Q: What surface does this antibody Fv cover on the START domain-containing coenzyme Q-binding protein COQ10 from Bacteroidota?

The target is: MRLDLQTPVAGDYRQVLARFDRSLFEQLTPPGAKVELVRFDGSHKGDVVHIRLHLPLLPAQDWVSHITDEGETEERAWFVDEGRQLPFFLRQWKHQHIVENRGASCVIIDRIDFGTPGWLPAFLLWPVLWAQFAFRKPVYRRVFGRT

The starting Fv is: VH: EVKLEESGGGLVQPGGSMKLSCAASGFTFSRHFMDWVRQSPEKGLEWVAEIKKKSNGYAIHYAESVKGRFTVSRDDSKSSVYLQMNSLRAEDTGIYYCSGINFEYWGQGTLVTVSA VL: QVVLTQSPGIMSASPGEKVTITCSASSSVPLLYWFQQKPGTSPKLWIYSNRPFDSGVPARFRGSGSGTSYSLTISRMEAEDAATYYCQQYHDNLWTFGGGTKLEIK

Predicted structure:
Amino acid sequence: MRLDLQTPVAGDYRQVLARFDRSLFEQLTPPGAKVELVRFDGSHKGDVVHIRLHLPLLPAQDWVSHITDEGETEERAWFVDEGRQLPFFLRQWKHQHIVENRGASCVIIDRIDFGTPGWLPAFLLWPVLWAQFAFRKPVYRRVFGRT
Amino acid sequence: EVKLEESGGGLVQPGGSMKLSCAASGFTFSRHFMDWVRQSPEKGLEWVAEIKKKSNGYAIHYAESVKGRFTVSRDDSKSSVYLQMNSLRAEDTGIYYCSGINFEYWGQGTLVTVSA
Amino acid sequence: QVVLTQSPGIMSASPGEKVTITCSASSSVPLLYWFQQKPGTSPKLWIYSNRPFDSGVPARFRGSGSGTSYSLTISRMEAEDAATYYCQQYHDNLWTFGGGTKLEIK
Repeated sequence: MRLDLQTPVAGDYRQVLARFDRSLFEQLTPPGAKVELVRFDGSHKGDVVHIRLHLPLLPAQDWVSHITDEGETEERAWFVDEGRQLPFFLRQWKHQHIVENRGASCVIIDRIDFGTPGWLPAFLLWPVLWAQFAFRKPVYRRVFGRT
Repeated sequence: EVKLEESGGGLVQPGGSMKLSCAASGFTFSRHFMDWVRQSPEKGLEWVAEIKKKSNGYAIHYAESVKGRFTVSRDDSKSSVYLQMNSLRAEDTGIYYCSGINFEYWGQGTLVTVSA
Repeated sequence: QVVLTQSPGIMSASPGEKVTITCSASSSVPLLYWFQQKPGTSPKLWIYSNRPFDSGVPARFRGSGSGTSYSLTISRMEAEDAATYYCQQYHDNLWTFGGGTKLEIK
């Protein structure tokens, strides 16, 4: 199942993607979430990002993503992370981080393909994930500026 | 094509010193961590050291077995990583590999023999 | 420092047999890699955690496990699968390898 969220922001698309660093990642974490950042290499191919989710009454949930692709053209710049170890409610995770050129401005695209285990229909998780990633929009506008 | 090539191995007496080099090509070297891994018949594969990249402050970590004796360094302008080995012991004998891009790529290895 | 113990040290399998190699960790680890190495060659990254590294790894290879207990399974042994397999983990900026499992074809 797919989520596709787009956030117009000010600035050059190459520079916007280059600022997808540890500082931005920490700001994109929702307040009150109990998330431990175990490893953060960066956003280049071969880099690993490992977070640990602390949920009440459950063992800690490890979420390990590997950066599997990156690139740049005149129209966009991107990197892709793919889940290698996922929380119990996910079986597949692919997140394309795309910044598309709009001349004097750009659009940040969060394109997520996810799968769930058989006991959890994906359409039930979709609105939850949408809400979680929609919280990124005001952060992006604050960090990079509004169009 | 990604290519890693180790050099500088050979025979050395216990207590001696040796410096290994690894030349990299086919990728943007400064964007990736680099690791040294050694192999012997007795112990198999053994991770030795990792040097991180510029965006991570070039942080360095060593296996306990080599800490204080080995020094890893890198020169991003030459796309090269180095391993300075001091106070060498018989148990340091093995094939030394450099590895990059989260262990996706490995060199052919260079043999280090520590023997009286 | 986390110690990885692989079992068995050596095993043989006939073509078509299911093969299971285990890797036990001295403390809980969330991430474990598997490497394949054939004689005279450098190790190859084979399994990222519980998934094949890339499409070049045959679908018959599967990783599984969590915490302190992990395994590598080959659903149907083929002659080309004869190799030494190493597990590897990362914890607190330190990598460690298991002792290896030599898999031979009967």

A: It covers strands and adjoining loops rich in charged residues and histidines. VH sits mainly over D41 to D47, while VL reaches R39, H50, H66 and R84. Binder residues carry VH or VL, target residues carry no label, and numbering is sequential along each chain. All structures and effects here come from comparing computed models, not from measurement.

Q: What does round 1, VL F53→Y, do?

A: VL F53, in CDR-L2, has no lasting contact with the target. Predicted binding is unchanged, so the start remains the running best. Tyrosine finds no partner either, although VL Y48 gains a hydrogen bond to R84.

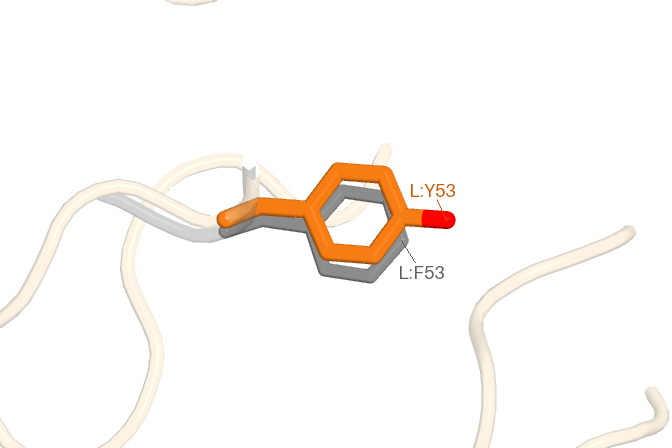
VL F53→Y, old side chain gray and new orange, with no target residue (blue in other close-ups) near enough to draw. Here and below, any dashes link polar atoms that lie close in one sampled model; the text follows the consensus of the predictions, so the two can differ.

Q: And VL R51→L in round 2?

A: This CDR-L2 arginine grazes G83, R84 and Q92. Expected affinity stays level, and the mutation is dropped. Leucine rests against R84, apparently an even trade.

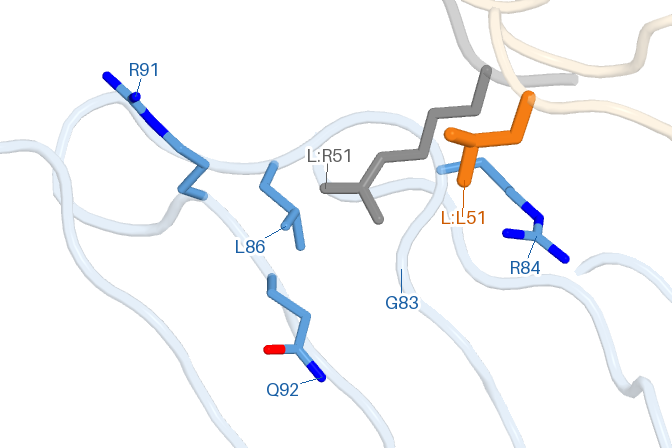
VL R51→L beside G83, R84 and Q92.

Q: What about VL L31→A in round 3?

A: VL L31, in CDR-L1, only brushes V64. The result is a large predicted loss. The model finds no convincing placement for the Fv, which so light a contact does not readily explain.

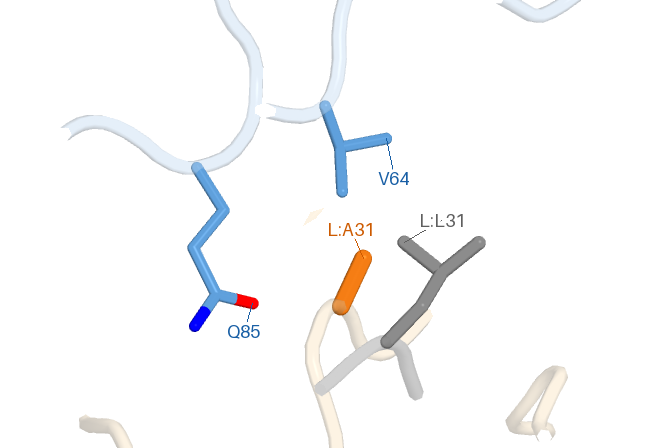
VL L31→A with V64 and Q85.

Q: How does VH N102→Y fare in round 4?

A: This CDR-H3 asparagine lies against G46. The variant is far less likely to bind, by the model, and has no reliable pose. A ring may be too bulky so near the target backbone.

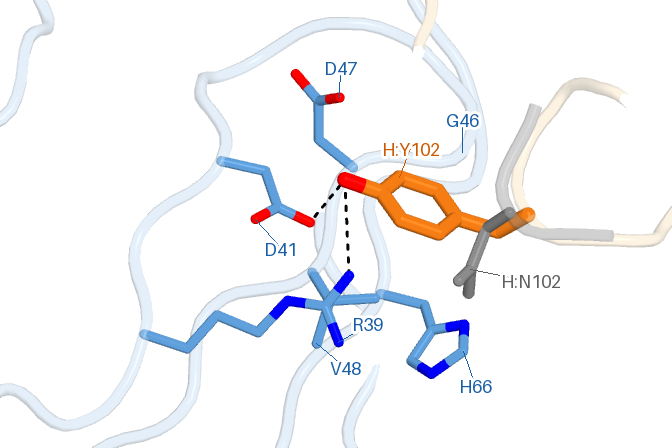
VH N102→Y near G46, D47 and V48.

Q: Round 5 is VL R51→M. What happens?

A: The arginine again starts at the fringe of G83, R84 and Q92. Predicted binding is about the same, so it stays. Methionine leans on R84 as leucine does, suggesting that hydrophobic contact here offers no net benefit.

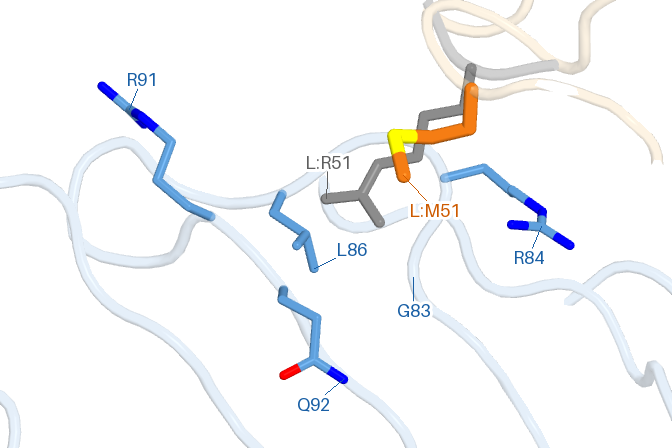
VL R51→M beside G83, R84 and Q92.

Q: And round 6, VH N56→W?

A: VH N56, in CDR-H2, lightly touches F40 and D41. The mutation is expected to reduce affinity sharply. No dependable pose emerges, perhaps because tryptophan cannot fit beside the loop.

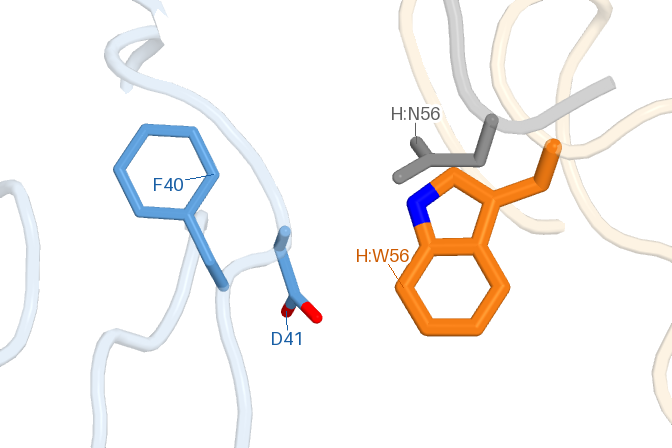
VH N56→W with F40 and D41.

Q: What follows from VH K53→N in round 7?

A: This CDR-H2 lysine forms a salt bridge with D47 and a hydrogen bond to the D41 backbone. Predicted binding is much weaker, and the placement becomes uncertain. Short, neutral asparagine probably cannot replace either the reach or the charge.

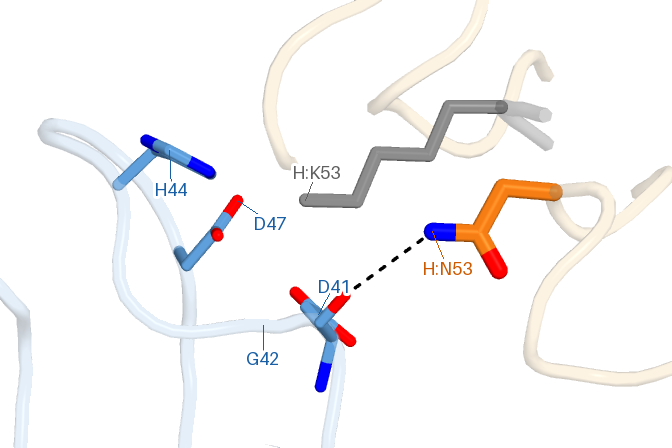
VH K53→N with D41, G42, H44 and D47.

Q: Round 8 pairs VL Y33→N with VL R51→L. How does that go?

A: VL Y33, in CDR-L1, lies against H66 and hydrogen-bonds to it, while VL R51 skims G83, R84 and Q92. There is no clear predicted change, and neither mutation is kept. Asparagine loses the H66 contacts and leucine hardly reaches R84, so the tyrosine seems dispensable, at least in this pairing.

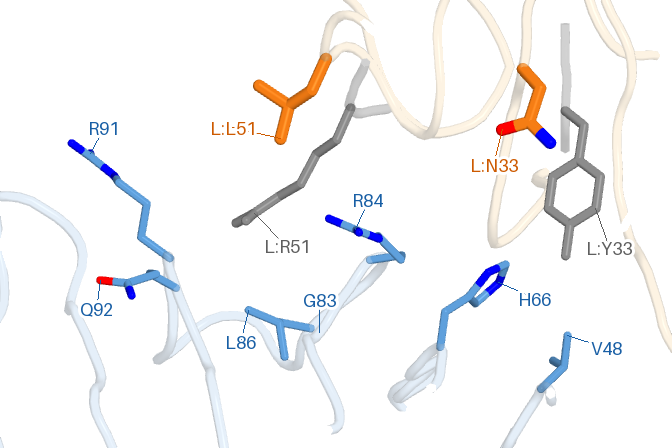
VL Y33→N and VL R51→L with V48, H66 and R84.

Q: What about VH R31→N in round 9?

A: This CDR-H1 arginine rests on H44 and forms a salt bridge with E70. The mutation brings a predicted gain, making this the running best. Asparagine keeps the H44 contact without the bridge, and VH N102 gains a hydrogen bond to the G46 backbone. A shorter side chain may let VH settle more snugly on the loop.

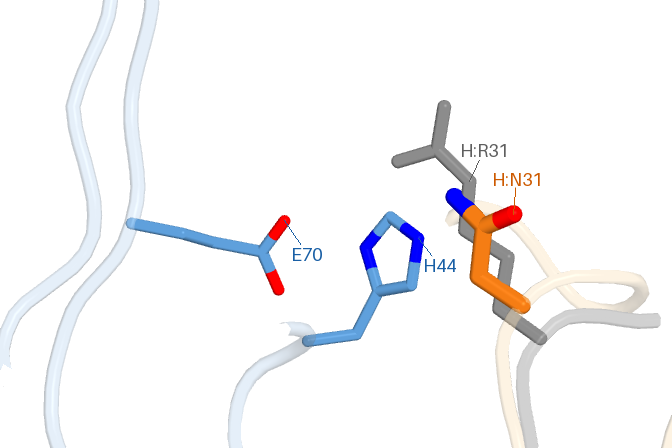
VH R31→N with H44 and E70.

Q: And VH N56→Y in round 10?

A: In the running best, VH N56 hydrogen-bonds to the D41 backbone. The variant is expected to be a weaker binder. Tyrosine bonds to the F40 backbone instead, and the Fv shifts. VH N102 trades its packing on G46 for hydrogen bonds to R39 and D41, and VH I101 meets G46, while VL Y33 loses its packing on H66 and VL S49 on R84. As with tryptophan, bulk is the likely problem.

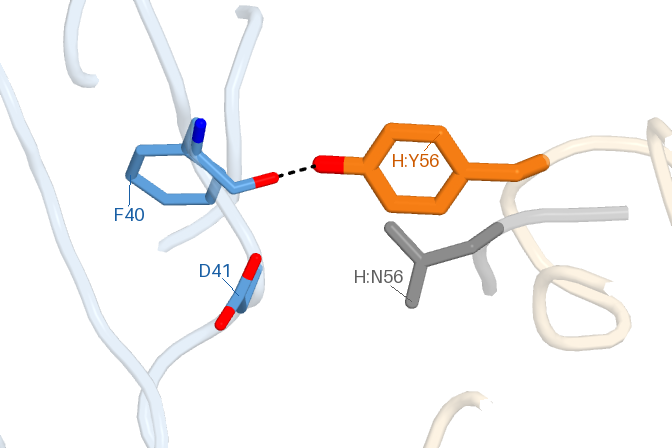
VH N56→Y with F40 and D41.

Q: What does VL Y90→P do in round 11?

A: This CDR-L3 tyrosine lies against R39. Replacing it gives a predicted loss. Proline scarcely reaches R39, and presumably lacks the broad face that an aromatic ring offers an arginine.

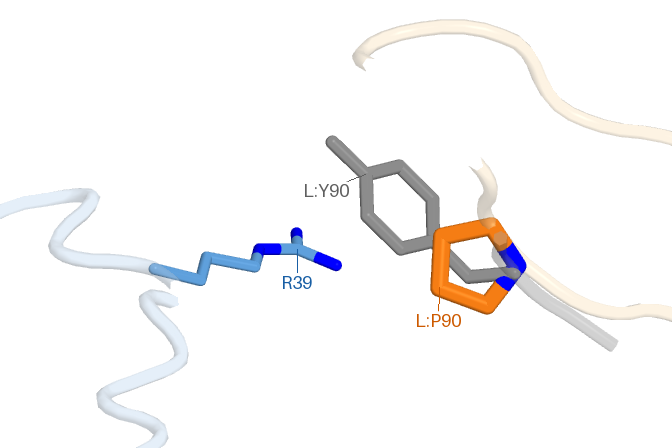
VL Y90→P with R39.

Q: Round 12 combines VH N31→D and VH N102→L. What is the result?

A: VH N31 touches H44, and VH N102 sits against G46, bonded to its backbone. The pair is expected to reduce affinity greatly. The Fv moves, leaving aspartate grazing K45 and G46 and leucine against V48. New contacts include a salt bridge from VH E104 to R84, but VL Y33 and VL Y48 come off H66, and VL S49 off R84. Leucine's inability to form the side-chain hydrogen bond may matter, though neither mutation can be blamed alone.

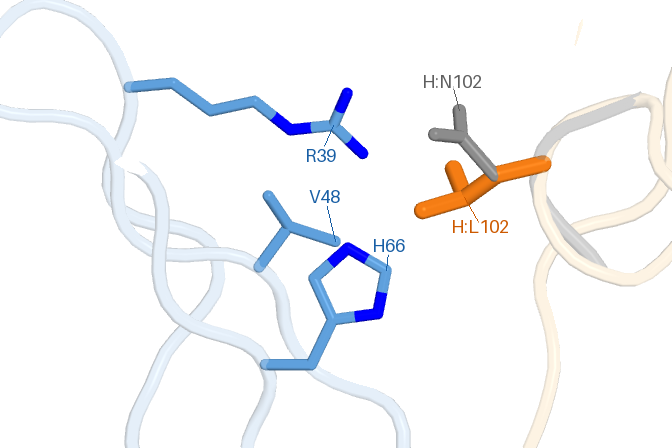
VH N102→L with R39, V48 and H66, the old binder overlaid on the new pose.

Q: How about VL P30→I with VL L31→E in round 13?

A: These CDR-L1 neighbours rest on H50 and V64, respectively. Predicted binding is stronger, and both join the running best. Isoleucine keeps H50, and its backbone hydrogen-bonds to Q85. Glutamate keeps V64 and adds packing and a hydrogen bond with H66. Removing proline frees a backbone NH, and an acid plausibly suits this basic neighbourhood, but the contributions cannot be separated.

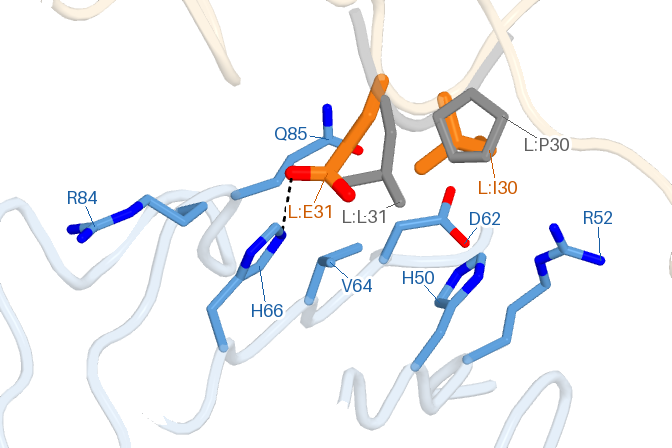
VL P30→I and VL L31→E with H50, V64, H66 and Q85.

Q: And round 14, VL W95→Y?

A: This CDR-L3 tryptophan makes only glancing contact with R39. The mutation is expected to enhance affinity and is carried forward. Tyrosine hydrogen-bonds to R39, probably through its hydroxyl. That apparently outweighs losing a bond from VH N56 to the F40 backbone, a bond from VL Y48 to R84, and VL S49's packing on R84.

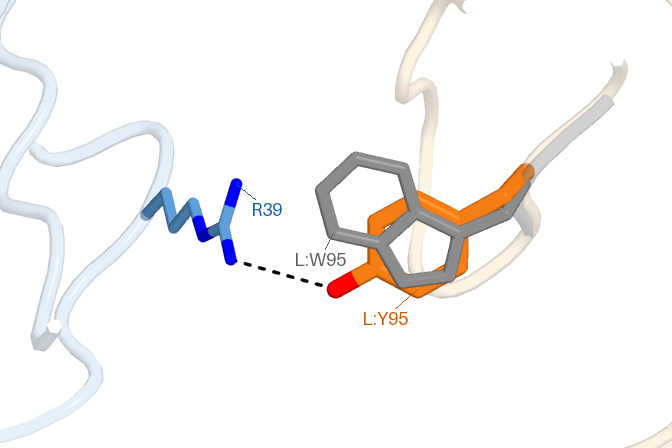
VL W95→Y with R39.

Q: What does VH Y105→M do in round 15?

A: VH Y105, in CDR-H3, just brushes K45. The variant is about as likely to bind, by the model, and is not kept. Methionine holds no contact, while VH E104 gains a salt bridge with K45. The position looks peripheral.

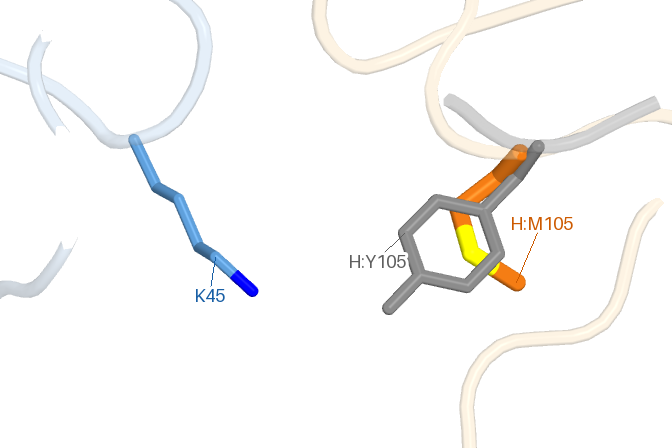
VH Y105→M with K45.

Q: And VH N102→T in round 16?

A: The asparagine sits against G46 and bonds to its backbone. Predicted binding holds steady, so the running best stands. Threonine reproduces both contacts, suggesting that a small polar side chain is what matters here.

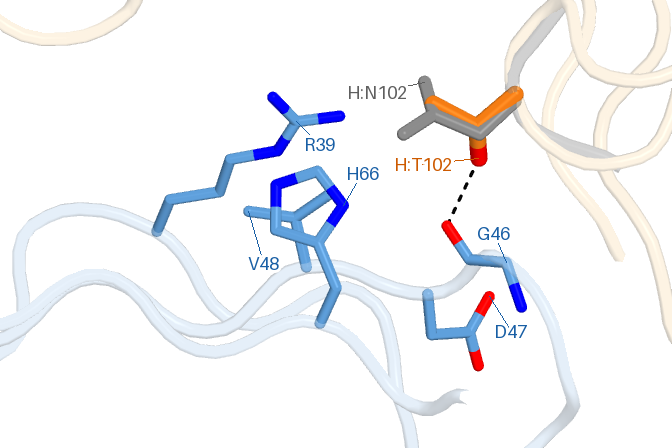
VH N102→T near G46, D47 and V48.

Q: Which design is best overall?

A: The one carrying VH R31→N, VL P30→I, VL L31→E and VL W95→Y. It is expected to be a much stronger binder than the start, and its interface is modelled with confidence. In that model, VL E31 forms a salt bridge with R39 rather than contacting H66.

Its sequence is: VH: EVKLEESGGGLVQPGGSMKLSCAASGFTFSNHFMDWVRQSPEKGLEWVAEIKKKSNGYAIHYAESVKGRFTVSRDDSKSSVYLQMNSLRAEDTGIYYCSGINFEYWGQGTLVTVSA VL: QVVLTQSPGIMSASPGEKVTITCSASSSVIELYWFQQKPGTSPKLWIYSNRPFDSGVPARFRGSGSGTSYSLTISRMEAEDAATYYCQQYHDNLYTFGGGTKLEIK

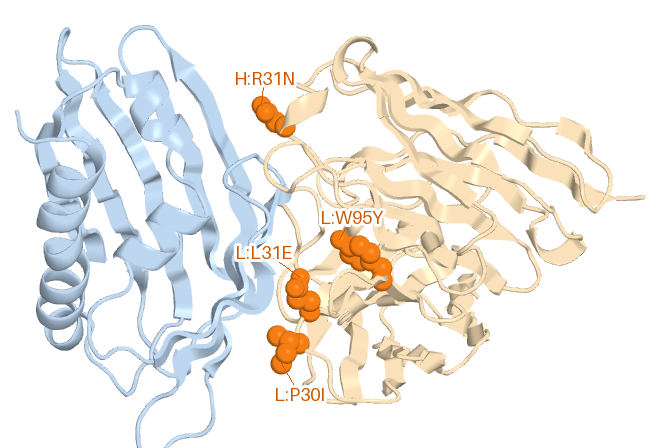
The whole final complex, target pale blue and binder pale orange, with side chains changed from the start as orange spheres.

Q: So what does this target want from a binder?

A: Along D41 to D47, the predictions favor polar side chains that meet the target backbone: lysine at VH 53, which also pairs with D47, asparagine at VH 56, and asparagine or threonine at VH 102. Asparagine is preferred to arginine at VH 31, beside H44. VH H32, VH F33 and VH I101 also line this stretch, though they are untested.

Across the strands, the predictions favor tyrosines at VL 90 and VL 95 around R39, plus isoleucine and glutamate together at VL 30 and VL 31, with the untested VL Y48 covering H66 and R84. VL 51, VL 53 and VH 105 tolerate the replacements tried, without predicted gain.

They argue against large rings at VH 56 or VH 102, asparagine at VH 53, alanine at VL 31, proline at VL 90, and combining VH D31 with VH L102.